Q: What are the two sequences?

A: The target is the NinB protein from Dyadobacter, possibly a single domain of it: MEQTFIIANEQVRKNAMSALMDAPIGSGVSFTKKKKTRQQEKYLHVIINIICKHNGADPDDLKDDIKIPILGFTEHTHNGNTYVRVKSSKHISDDQYGKLIDAALIVADFLNIKIHPPSYYGYQFHDPRS

The starting binder is a 117-residue nanobody: QVQLVESGGGLVQAGGSLRLSCAASGIDFGKYAFAWYRQDPGKQRALVARIFYAGLRTYDDSVKGRFTISRDNAKNTVHLQMNSLKPEDTAVYYCNAYELLSENDYWGQGTQVTVSS

Numbering runs sequentially along each chain, not by an antibody scheme. Every structure and outcome here is computed, not measured.

Q: Where does the nanobody sit?

A: On a mostly helical surface of the target, with acidic D61, D64 and D65 beside nonpolar I68, P69, I70, I106, V107, F110 and L111. Target F73 and V84 lie on strands. The binder initially makes most of its contacts through CDR2 and CDR3.

Q: What does the first trial, L56→V in CDR2, do?

A: It ranks about level with the start, which remains the incumbent, the best design so far. Valine keeps leucine's backbone hydrogen bond to target D65 and adds contact with target D61, L62 and D65, to no evident benefit.

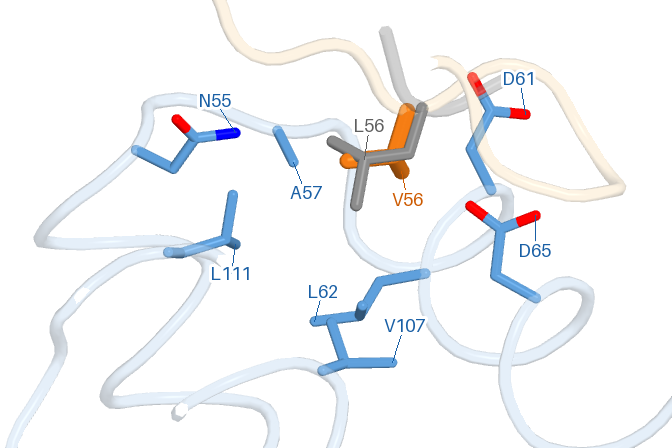
L56→V near target D61, L62 and D65, with the old side chain gray, the new one orange and target residues blue. In every panel, a dashed line is a polar contact in that particular model; some don't hold up in repeat predictions, and the text doesn't count them.

Q: And Y53→I, also in CDR2?

A: The ranking is essentially unchanged, so tyrosine stays. Isoleucine still lies against target I68 and P69 and keeps the backbone bond to D65, though it otherwise loses contact with that aspartate. The aromatic ring appears dispensable.

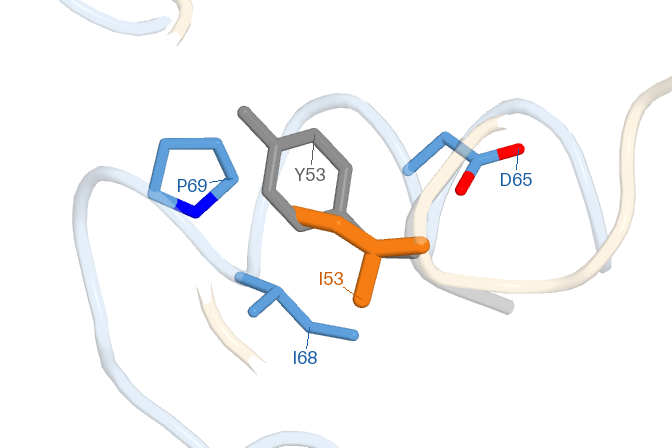
Y53→I beside target D65, I68 and P69.

Q: What about L56→F?

A: It is predicted to bind about as well as the incumbent and is not kept. The ring reaches target I51, N55, A57, L62 and V107, and the backbone bond to D65 persists, while binder A54 loses target D64. Filling more space here brings no net gain.

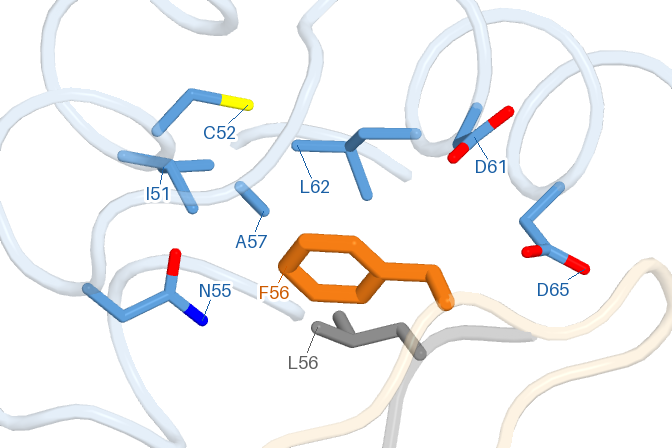
L56→F among target I51, N55, A57, L62 and D65.

Q: How does F52→Y + L100→I fare?

A: The pair ranks worse and is dropped. In the incumbent, CDR2's F52 rests against target D65, V107 and F110, and CDR3's L100 against A103 and I106. The variant cannot be placed reliably, so its contacts are unknown. An added hydroxyl or a differently branched side chain might disturb this largely nonpolar fit, but neither is isolated.

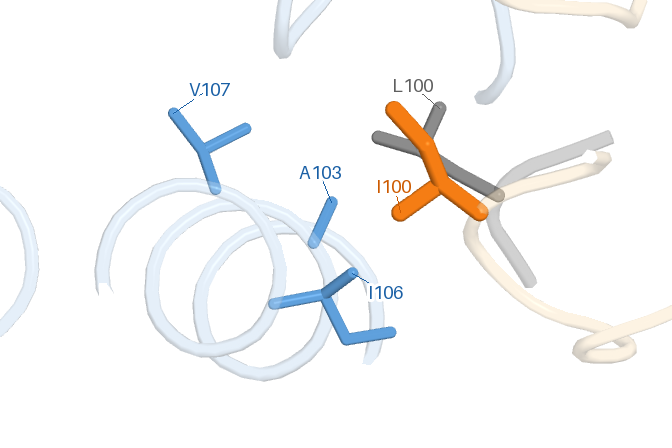
L100→I near target A103, I106 and V107.

Q: What happens with G30→M + Y53→I?

A: This design is predicted to bind better and becomes the incumbent. In CDR1, G30 only grazes target I68 and F73, whereas methionine's flexible, nonpolar chain settles against F73 and V84. I53 behaves as before. Since Y53→I alone is neutral, methionine is the likelier source of the gain, although the two could cooperate.

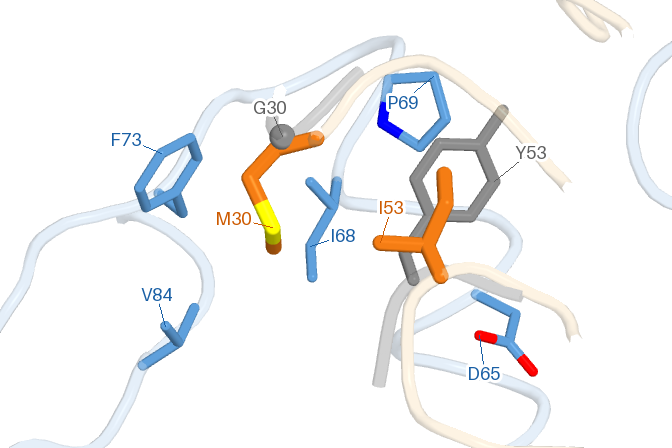
G30→M + Y53→I with target D65, I68, P69, F73 and V84.

Q: And M30→E + R50→V + T58→V + E103→L?

A: It ranks far worse, and nothing carries forward. In the incumbent, M30 meets target F73 and V84, CDR2's R50 and T58 meet F110 and L111 respectively, and CDR3's E103 meets I106. No trustworthy arrangement emerges for the variant. A charge at binder position 30 plausibly suits its nonpolar neighbors poorly, but any of the substitutions could be responsible.

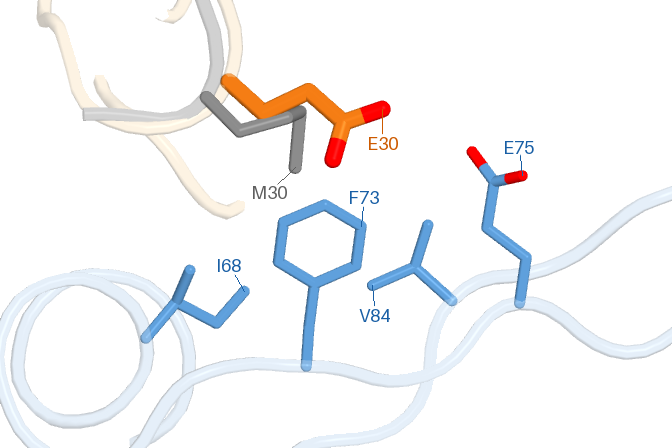
M30→E, laid onto the earlier design's pose, near target I68, F73, E75 and V84.

Q: What comes of F52→I + L56→I + L101→R + E103→L?

A: Predicted binding is far worse, so the incumbent stands. The substitutions remove the ring beside target V107 and F110, put a charge where CDR3's L101 touches target P69 and I70, and alter the residues facing target A57 and I106. With the variant's position uncertain, the contacts cannot apportion blame.

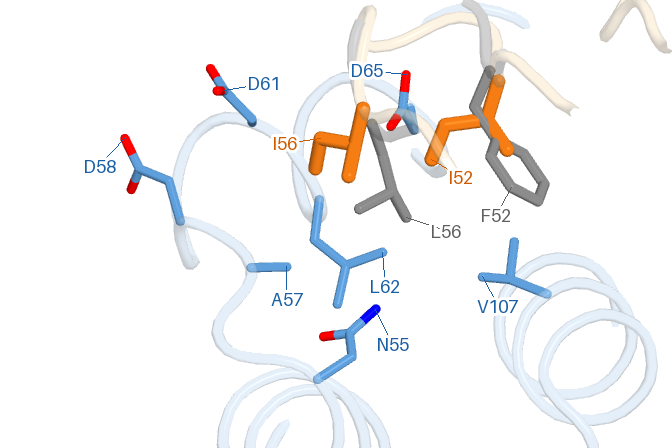
F52→I + L56→I, laid onto the earlier design's pose, near target A57, L62, D65 and V107.

Q: What does G55→H do in CDR2?

A: It ranks far better and takes over as the incumbent. Glycine merely brushes target D65. Histidine lies against target D61, D64 and D65, hydrogen-bonds to D64 and adds a backbone bond to D65. A polar ring that can donate hydrogen bonds probably suits this acidic cluster. Neighbors shift too: binder M30 trades target V84 for I68, and binder A54 loses some contact with the aspartates.

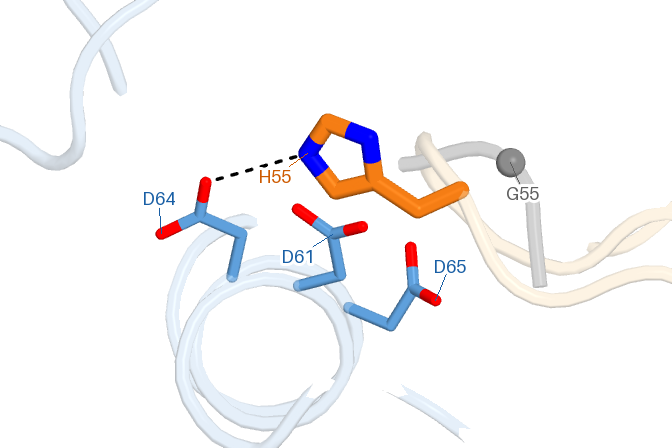
G55→H beside target D61, D64 and D65.

Q: And F52→W?

A: Tryptophan is predicted to bind worse, so phenylalanine stays. Both touch target D65, V107 and F110. Elsewhere, binder Y98 gains target I106 and binder L101 loses target A103. The larger ring may nudge CDR3, but the contacts do not clearly explain the decline.

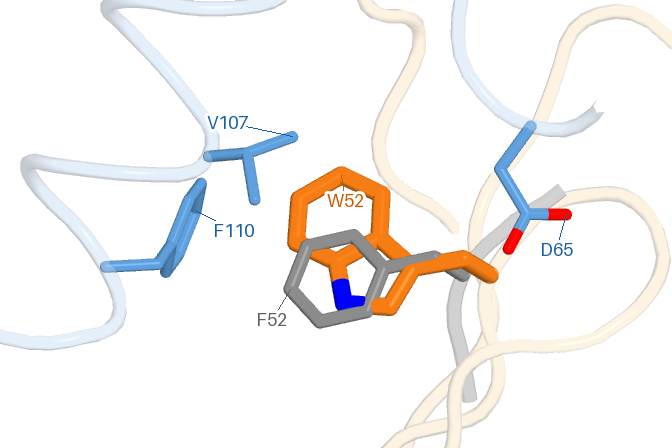
F52→W against target D65, V107 and F110.

Q: How about L56→V + T58→D?

A: The ranking hardly moves, and neither is adopted. V56 retains the backbone bond to target D65 and adds contact with A57, D61 and L62. D58 sits more fully against target L111 than threonine does, and binder F52 now reaches L111 too. Even a charge seems tolerable at binder position 58.

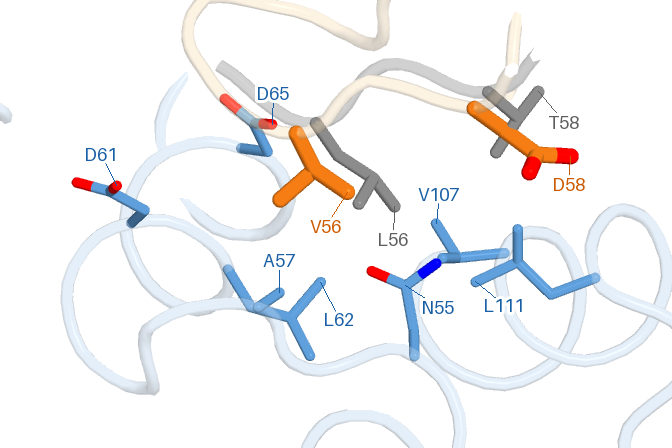
L56→V + T58→D with target A57, D61, L62, D65 and L111.

Q: What is the result of A54→Q + L56→V + Y98→V + E103→R?

A: The combination ranks better, and all four enter the incumbent. In CDR2, Q54 keeps alanine's backbone bond to target D65 and extends to I68 and V84, while V56 keeps its own and adds contact with A57 and L62. In CDR3, V98 touches target F110 as tyrosine does. R103 stays against target I106 but exchanges glutamate's salt bridge with target R129 for one with D109.

Glutamine's reach and the new charge pairing are plausible contributors, though neither is isolated, and L56→V alone is neutral earlier. Binder H55 loses its hydrogen bond to target D64, so that bond seems not to be essential.

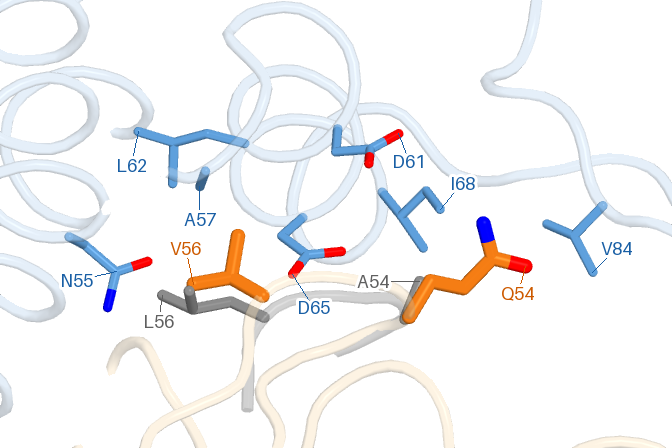
A54→Q + L56→V with target A57, L62, D65, I68 and V84.

Q: What about K31→R in CDR1?

A: Predicted binding is much the same, and lysine remains. It rests against target P69, which arginine only skims. The positive charge is conserved, and the slighter contact seems to matter little.

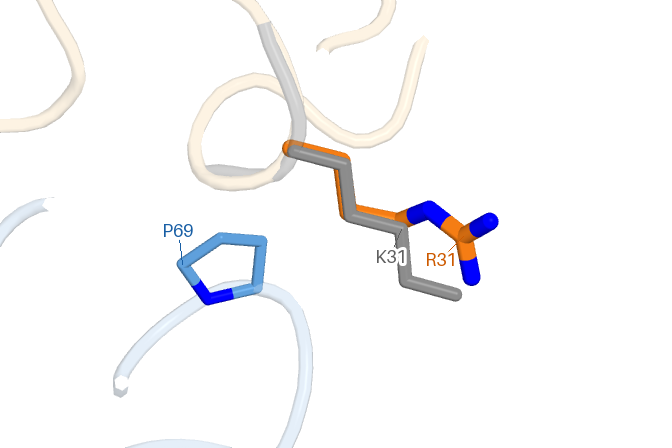
K31→R beside target P69.

Q: And F52→Y + H55→L + T58→N + L101→F?

A: This variant ranks far worse and is discarded. Y52 keeps target D65 and V107 and gains I66, but loses F110 and L111. L55 retains the backbone bond to D65 while setting a nonpolar side chain beside target D61 and D65. N58 still touches target L111, and F101 keeps I70 while swapping A103 for K99. Binder V56 also loses its backbone bond to target D65. The shifted ring and the mismatch with the aspartates are reasonable suspects, but their effects cannot be separated.

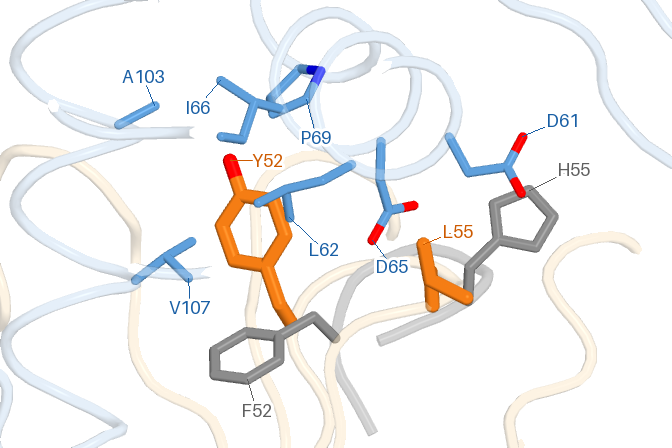
F52→Y + H55→L near target D61, D65, I66 and V107.

Q: What does I53→A + T58→S do?

A: It ranks on a par with the incumbent, which is retained. Alanine touches target D65, I68 and P69, just as isoleucine does, while serine has only glancing contact with L111 and N55. Binder K31 loses target P69, and CDR3's L100 and L101 gain contacts. Neither position appears to need bulk, although those gains may compensate.

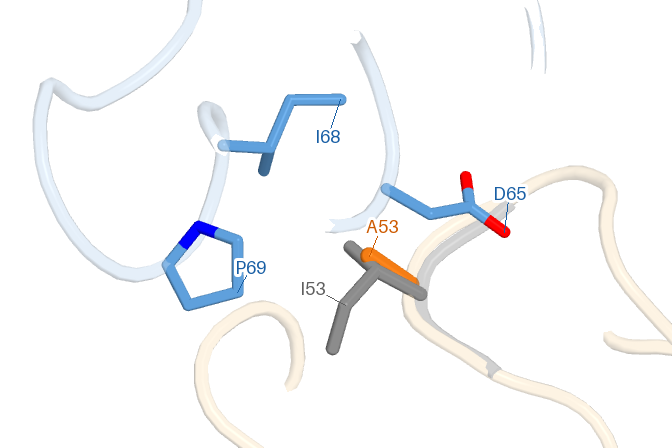
I53→A beside target D65, I68 and P69.

Q: And F52→G?

A: The design is predicted to bind far worse, and the incumbent holds. Glycine removes the ring that spans target D65, V107, F110 and L111, and the model no longer finds a dependable binding position. As the only substitution, it points to F52 as an anchor, though added loop flexibility could also contribute.

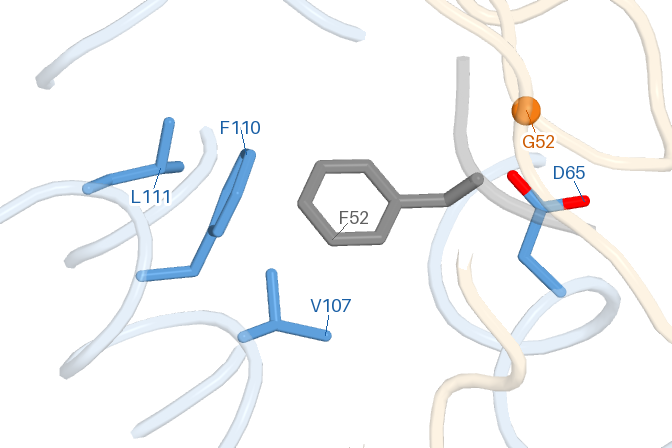
F52→G near target D65, V107, F110 and L111.

Q: Which design is best overall?

A: The one carrying G30→M + Y53→I + A54→Q + G55→H + L56→V + Y98→V + E103→R. It ranks far better than the start, and its interface is predicted with confidence.

Its sequence is: QVQLVESGGGLVQAGGSLRLSCAASGIDFMKYAFAWYRQDPGKQRALVARIFIQHVRTYDDSVKGRFTISRDNAKNTVHLQMNSLKPEDTAVYYCNAVELLSRNDYWGQGTQVTVSS

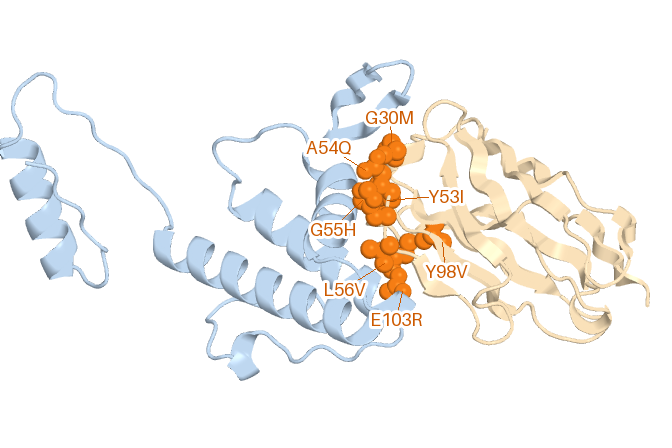
The whole final complex, with the target pale blue, the binder pale orange and side chains that differ from the start as orange spheres.

Q: What does this target want from a binder?

A: The predictions favor a CDR2 that serves both kinds of surface: phenylalanine at binder position 52 against target V107, F110 and L111, and histidine at 55 beside the aspartates, with the backbone of positions 54 to 56 hydrogen-bonded to target D65. They also favor methionine at binder position 30, over target I68, F73 and V84.

In CDR3, the best design keeps L100 and L101 on the nonpolar helical surface and pairs R103 with target D109. Support for these, and for binder Q54, comes only from combined substitutions. Binder positions 53, 56 and 58 tolerate varied side chains, and 31 accepts lysine or arginine.

Above all, the predictions argue against replacing F52: glycine and tryptophan each rank worse alone, as does every combination that alters it. Glutamate at 30, leucine at 55 or 103, and arginine at 101 also warrant caution, although each appears only alongside other substitutions.